Substitutions in a nanobody against an Enterobacteriaceae glyoxalase

The starting design was a 121-residue nanobody (VHH) modelled against a glyoxalase from Enterobacteriaceae. All structures and binding outcomes here were predicted by computer, and none was measured.

Target sequence: MAVTAGVQHIGLAVSKLEESAAFFTNILGWEEVKRREDYPAIFVRDDALTITLWKTQTDEPITFNRKTNVGLHHLALRVENKVDLFRLVDLLKANQIEIEFEPTLIREGPSMHMMCYEPSGIRIEFYYPG

Starting nanobody: QVQLVESGGGLVQAGGSLRLSCAASGYTSSIKKAGWFRQAPGKEREGVAAMGVTSNFTLYADSVKGRFTISRDKGKNTVYLQMDSLKPEDTATYYCAASDKLGGWFKFDQWGQGTQVTVSS

Predicted complex (target, then binder):
């Protein structure tokens, strides 16, 4: 038994706020649900998860680095069917998104995954559980 | 419940054009995405085009890219499929689809009854 019942939202500090939001809305098909002009921040969601994107408060932010910075190593988003995972590769390339590796089997499968970096450099995995 | 009614199908010569319409009624405020599917005799139903209701996101099957265009009325109750440069292999029953979920680009749970498109050579 656990006291928590899942993720309410994930807040990400991003250096390229509009571009990071467009990654979710224009590539992944998420909806924008809120903007804050004062921070600024943009909130996006799919059916299950809200991500809150918060602009870094300096012009020289420390870059994302999973090997040196305590924090996020990567964020894994579920893709429910294999065809969508492969369609996503084409969309990511068309939008100049840096792909670390394209869809590959996890061990002998049936799970597959791929890895990319969203416009602010945060490491995003797309995971098809099979 | 949402009800979807397709119209605009018919017989057309190869190279021609048709515009399909899908009118939605009932509980339409819940719709998050819309799409078009087709099914030829003896074949599986296949996704043709999909779009988000609140965004500019669109997706097309490879076989129709550059020839077909999905769009909607800003009033949000009608979705269109403009079909240009039609080929005999586009002959099928075309179905409008909708969902109250964003996930799965061609995953839908509300369906129209279909409209026939026949492309003659």
């Amino acid at each position: 038994m656990a006291v928590t019942a899942g993720v309410q939202h994930i807040g990400l500090a991003v250096s390229k706020l509009e571009e990071s939001a467009a990654f979710f809305t224009n590539i992944l098909g998420w909806e924008e649900v809120k903007r804050r002009e004062d921070y600024p921040a943009i909130f996006v969601r799919d059916d299950a998860l809200t991500i809150t994107l918060w602009k870094t408060q300096t012009d020289e932010p420390i870059t994302f680095n999973r090997k040196t910075n305590v924090g996020l190593h990567h964020l894994a988003l579920r893709v429910e069917n294999k065809v969508d995972l492969f369609r996503l590769v084409d969309l990511l390339k068309a939008n100049q998104i840096e792909i670390e590796f394209e869809p590959t089997l996890i061990r002998e499968g049936p799970s597959m995954h791929m890895m990319c970096y969203e416009p602010s450099g945060i490491r995003i995995e797309f995971y098809y559980p099979g | 419940q949402v009800q979807l009614v397709e119209s605009g199908g018919g017989l057309v010569q190869a190279g021609g054009s048709l515009r399909l319409s899908c009118a939605a009624s009932g509980y339409t405020s819940s719709i998050k995405k819309a799409g078009w599917f087709r099914q030829a005799p003896g074949k599986e139903r296949e996704g043709v085009a999909a779009m988000g209701v609140t965004s500019n996101f669109t997706l097309y099957a490879d076989s129709v890219k550059g020839r077909f265009t999905i769009s909607r009325d800003k009033g949000k109750n009608t979705v269109y499929l403009q079909m240009d440069s039609l080929k005999p292999e586009d002959t099928a029953t075309y179905y409008c689809a909708a969902s109250d979920k964003l996930g799965g680009w061609f995953k839908f749970d509300q369906w129209g009854q279909g409209t026939q498109v026949t492309v003659s050579s």

Residues are numbered sequentially along each chain, without an antibody numbering scheme. The nanobody's CDR3 lay across a target helix and the loops beside it. W105 rested against the helix residues D84, R87, L88 and L91 and made a backbone hydrogen bond to D84, while F106 leaned on R87. L102 touched target E31 and D46, K101 touched D47, and L102 and G103 both made backbone hydrogen bonds to D47. From CDR2, F57 covered target I27, G29 and L91, and L59 met R87. In CDR1, K32 formed a salt bridge with target E31.

Each mutant was built on the best design so far, the baseline, and compared with it.

Mutant 1. L to D at position 59, G to Y at position 104 and W to R at position 105 gave a much poorer predicted binder. No reliable pose emerged. L59 and W105 had both supplied nonpolar surface to the target helix, so charges may have suited them badly, and tyrosine added bulk where G104 had grazed target D84. The individual effects could not be separated.

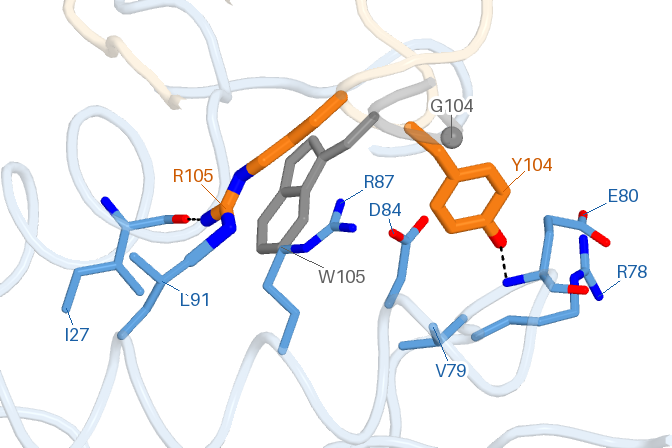
Positions 105 (W to R) and 104 (G to Y) near target D84, R87 and L91, with old side chains gray, new ones orange and target residues blue. These views use one predicted model apiece and draw its polar contacts as dashes; the discussion ignores those that don't recur across predictions.

Mutant 2. With W to N at position 105 alone, the nanobody was a far poorer predicted binder. The model could not place it with confidence. Small, polar asparagine probably could not replace a ring that had covered target L88, L91 and the side chain of R87.

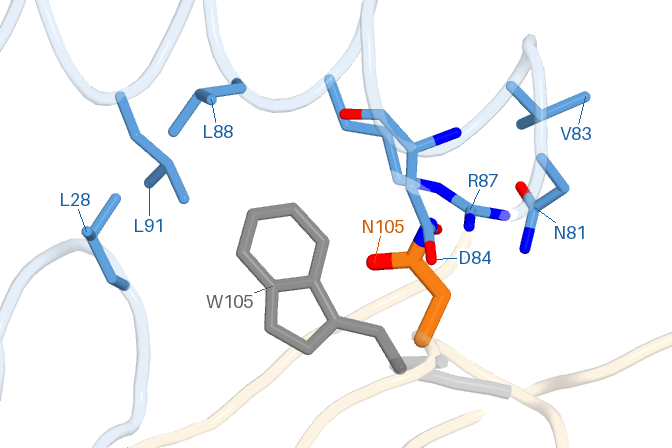
W to N at position 105, overlaid on the baseline pose beside target D84, R87, L88 and L91.

Mutant 3. Combining K to Y at position 32, F to E at position 57 and F to S at position 106 made a much poorer predicted binder. Its pose was uncertain. The substitutions removed the charge paired with target E31, the ring over I27, G29 and L91, and the ring against R87. Any of these losses could have mattered.

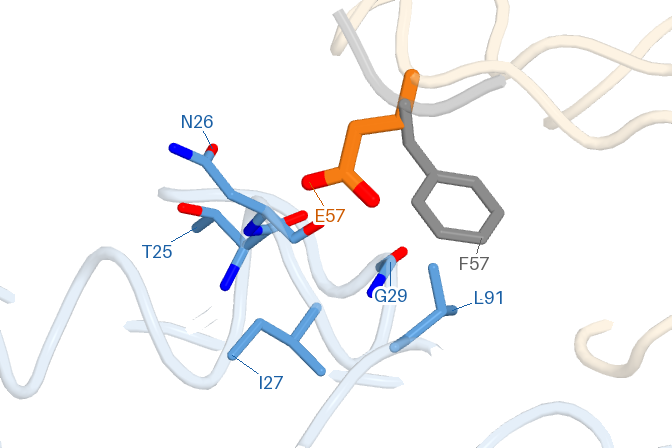
F to E at position 57, overlaid on the baseline pose near target I27, G29 and L91.

Mutant 4. T to R at position 54, in CDR2, produced a better predicted binder. Threonine had hardly reached target E31, whereas arginine lay against it and formed a salt bridge. Length and positive charge probably both helped, giving this exposed strand glutamate a second partner alongside the nanobody's K32. The mutant became the baseline.

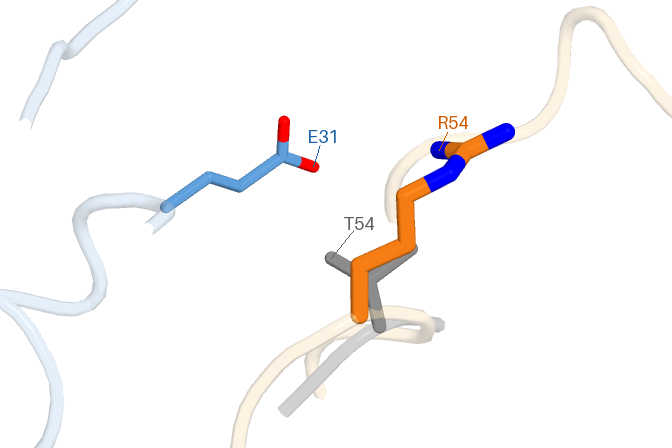
T to R at position 54 beside target E31.

Mutant 5. A better predicted binder came from W to F at position 105. Phenylalanine kept the backbone hydrogen bond to target D84 and the packing on D84, R87, L88 and L91, while giving up a contact that tryptophan had with L28 in this baseline. The smaller ring may have fitted the helix more comfortably, though no new contact explained the gain. The substitution was carried forward.

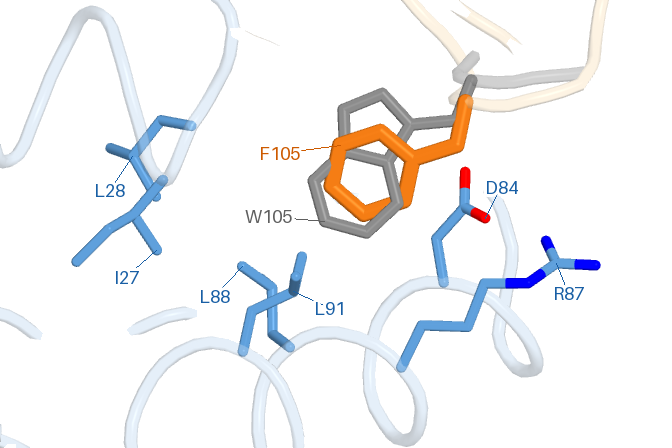
W to F at position 105 among target L28, D84, R87, L88 and L91.

Mutant 6. S to R at position 55, F to S at position 57 and F to L at position 106 left a far poorer predicted binder. No convincing pose was found. A long, charged side chain replaced a serine that had only brushed target T25 and W30, and the rings against I27 and G29 and against R87 were both removed. The cause could not be narrowed further.

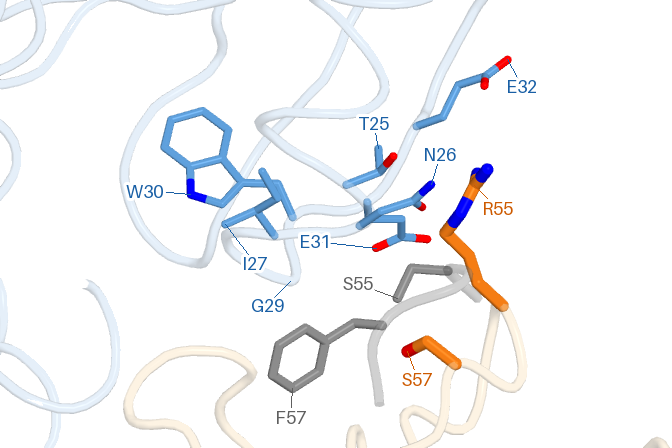
F to S at position 57 and S to R at position 55, near target T25, I27, G29 and W30.

Mutant 7. The mutant with L to I at position 59, K to R at position 101 and G to K at position 103 was a better predicted binder. K103 kept the backbone hydrogen bond to target D47 and added a salt bridge to E80. R101 settled against D47, which lysine had only skimmed in this baseline. I59 met target R87 where leucine had met L91, and the nanobody's F57 regained a contact with L91. Positive side chains plausibly suited the two acidic loops, but no substitution could take sole credit. All three were kept.

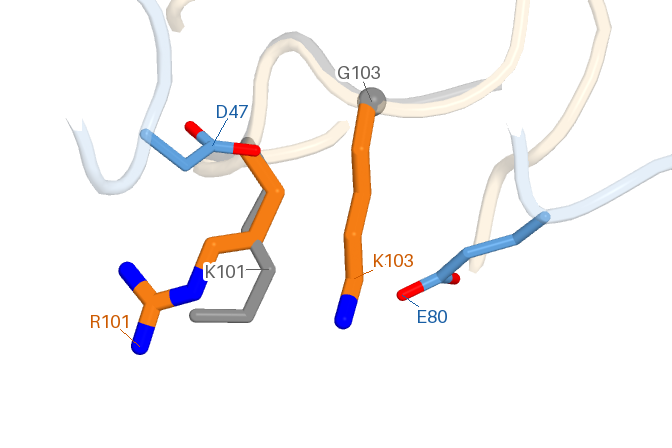
G to K at position 103 and K to R at position 101, with target D47 and E80.

Mutant 8. I to M at position 59, R to Y at position 101 and K to Y at position 103 yielded a poorer predicted binder. Y103 hydrogen-bonded to the backbone of target E80 and N81, but the salt bridge was gone, and Y101 made little contact with D47. M59 reached both R87 and L91, while the nanobody's F57 lost L91. Neutral rings may have served the acidic loops less well than positive charges.

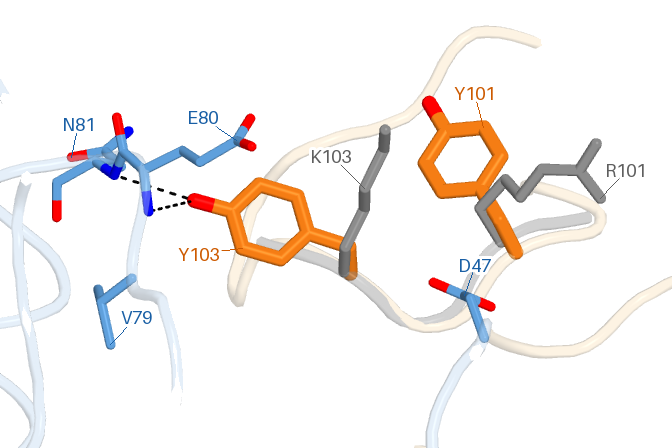
K to Y at position 103 and R to Y at position 101, near target D47, E80 and N81.

Mutant 9. F to G at position 57 made the nanobody a poorer predicted binder. Packing on target I27, G29 and L91 gave way to faint contact with T25 and N26. The nanobody's N56 gained a hydrogen bond to N26 and its I59 reached L91, but these apparently did not make up for the ring.

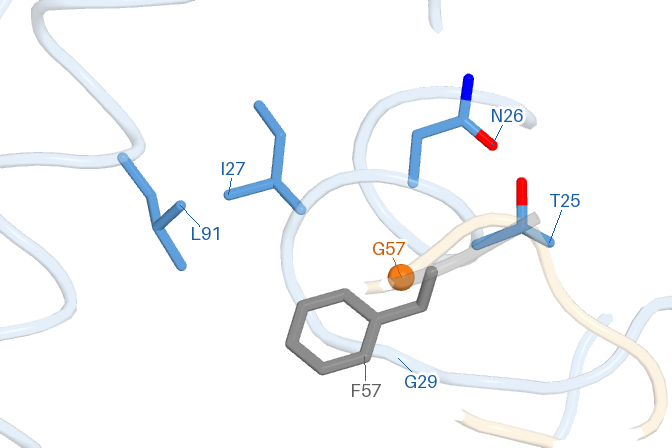
F to G at position 57, with target T25, N26, I27, G29 and L91.

Mutant 10. F to Y at position 57 resulted in a much poorer predicted binder. Tyrosine held on to target G29 but lost I27 and L91. Adding one hydroxyl cost more than removing the whole side chain had, which suggested a snug, nonpolar site with no good place for that group.

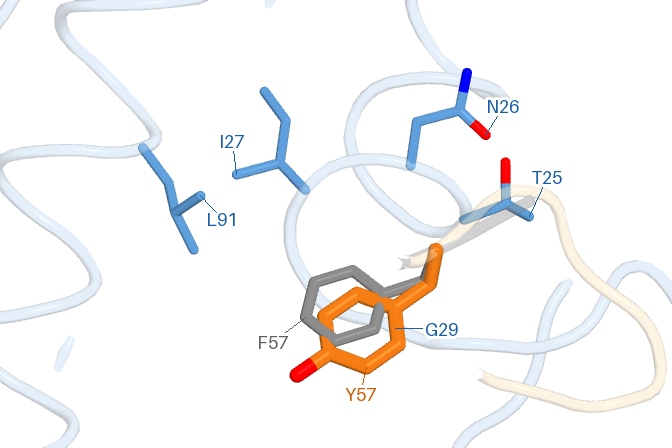
F to Y at position 57, with target I27, G29 and L91.

Mutant 11. Together, S to A at position 55, L to A at position 102 and F to W at position 105 gave a far poorer predicted binder. It had no dependable pose. Tryptophan had supported a pose in earlier designs, so shortening L102, which had lain against target E31 and D46, was a plausible contributor. That substitution was not tested alone.

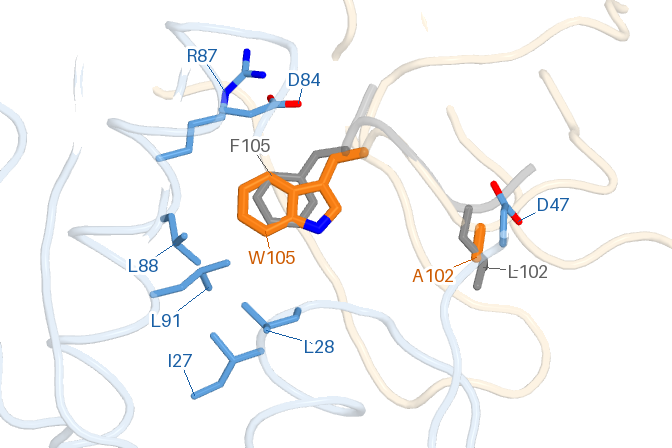
F to W at position 105 and L to A at position 102, near target D47, D84, R87 and L91.

Mutant 12. A much poorer predicted binder followed from K to Y at position 32, I to F at position 59 and F to W at position 106. Its placement was unresolved. The nanobody lost one charged partner for target E31, and both residues lying against R87 grew larger. Lost charge, crowding or both could have been responsible.

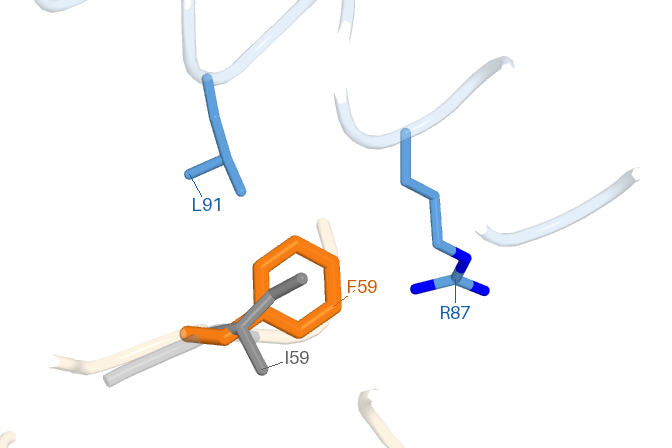
I to F at position 59, near target R87 and L91.

Mutant 13. With L to M at position 102, K to Y at position 103 and F to I at position 106, the design was a far poorer predicted binder. M102 extended its contacts to target W30 and D47, and Y103 made hydrogen bonds to E80 and N81. However, the E80 salt bridge disappeared and I106 scarcely touched R87. The nanobody's F57 and R101 also lost their packing on L91 and D47, respectively. The new contacts apparently counted for less than those given up.

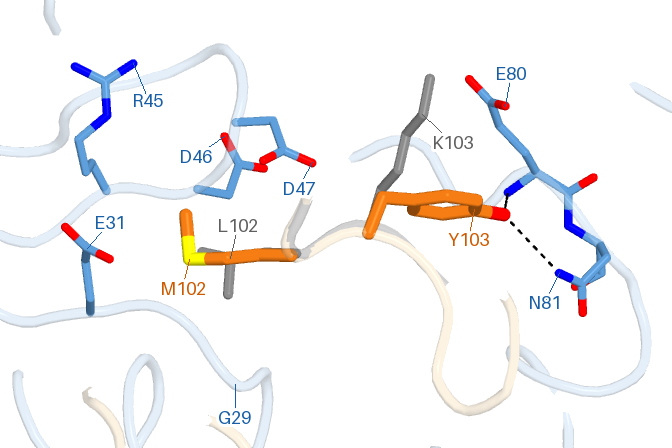
L to M at position 102 and K to Y at position 103, near target E31, D46, D47, E80 and N81.

Mutant 14. A to V at position 34, I to L at position 59 and K to G at position 103 produced a poorer predicted binder. Position 34, in CDR1, had no steady target contact with either residue. The two reversions removed the E80 salt bridge and shifted residue 59 from target R87 to L91, which the nanobody's F57 no longer reached. This was consistent with a benefit from I59 or K103, although an indirect effect of valine remained possible.

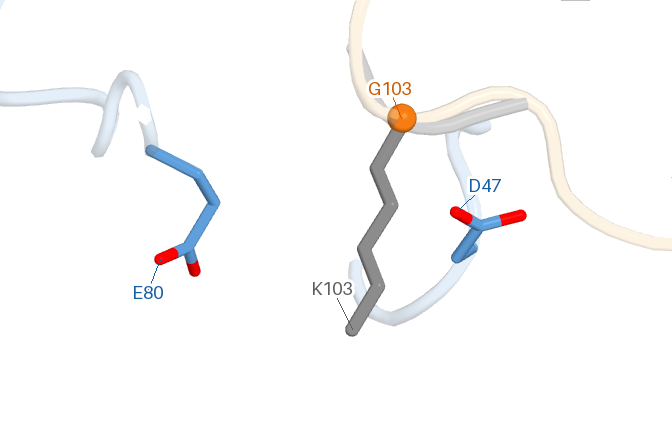
K to G at position 103, with target D47 and E80.

Mutant 15. The nanobody carrying F to V at position 105, F to D at position 106 and K to H at position 107 was a poorer predicted binder. V105 kept target D84 and R87 but fell short of L91. D106 replaced ring packing on R87 with a salt bridge, and H107 lost lysine's light touch on E80. Framework D62 no longer sat near the like charge of target D90, but R101 lost its packing on D47. The improved charge pairing seemed insufficient to offset the lost packing.

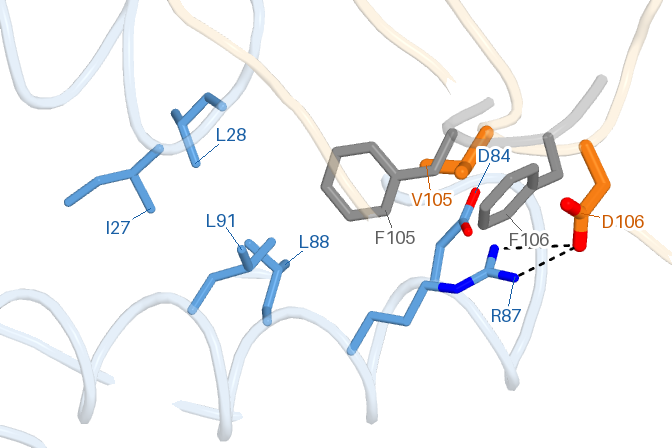
F to V at position 105 and F to D at position 106, beside target D84, R87 and L91.

Mutant 16. S to G at position 55 gave a poorer predicted binder. Serine's slight contacts with target T25 and W30 vanished, and the nanobody's F57 lost L91. Such light contacts explained little by themselves, but glycine may have loosened the CDR2 loop that positioned F57.

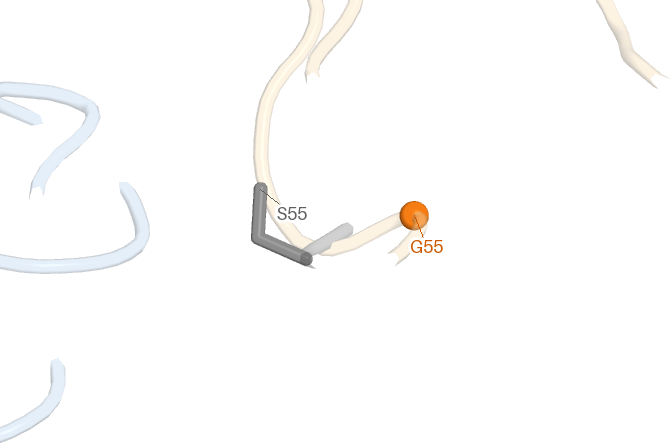
S to G at position 55, with the baseline overlaid on the mutant's pose and no target residue near enough to draw.

The best design overall was mutant 7, a far better predicted binder than the start, with a confidently modelled interface. It carried T to R at position 54, L to I at position 59, K to R at position 101, G to K at position 103 and W to F at position 105.

Final nanobody: QVQLVESGGGLVQAGGSLRLSCAASGYTSSIKKAGWFRQAPGKEREGVAAMGVRSNFTIYADSVKGRFTISRDKGKNTVYLQMDSLKPEDTATYYCAASDRLKGFFKFDQWGQGTQVTVSS

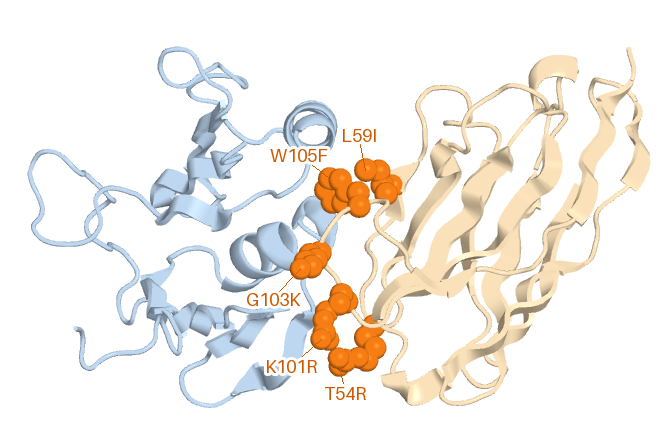
The final complex, with the target pale blue, the nanobody pale orange and side chains that differ from the start as orange spheres.

For this target, the predictions favored nonpolar packing on the helices, flanked by positive charges. Single substitutions gave the clearest support to three nanobody positions: phenylalanine at 105 against target D84, R87 and L91, phenylalanine at 57 over I27, G29 and L91, and arginine at 54 paired with E31. Serine was also preferred to glycine at 55.

Evidence from combined substitutions was less direct. It favored keeping K32 at target E31, R101 at D47 and K103 at E80, with L102 against E31 and D46, and I59 and F106 against R87. The backbone hydrogen bonds to D47 and D84 were retained in the final design, but they also survived in poorer predicted binders and were not enough alone.

The predictions argued against a small polar residue at 105 and against tyrosine or glycine at 57. More tentatively, they argued against replacing F106 or neutralizing the charges that faced the target's acidic residues, even in exchange for extra hydrogen bonds.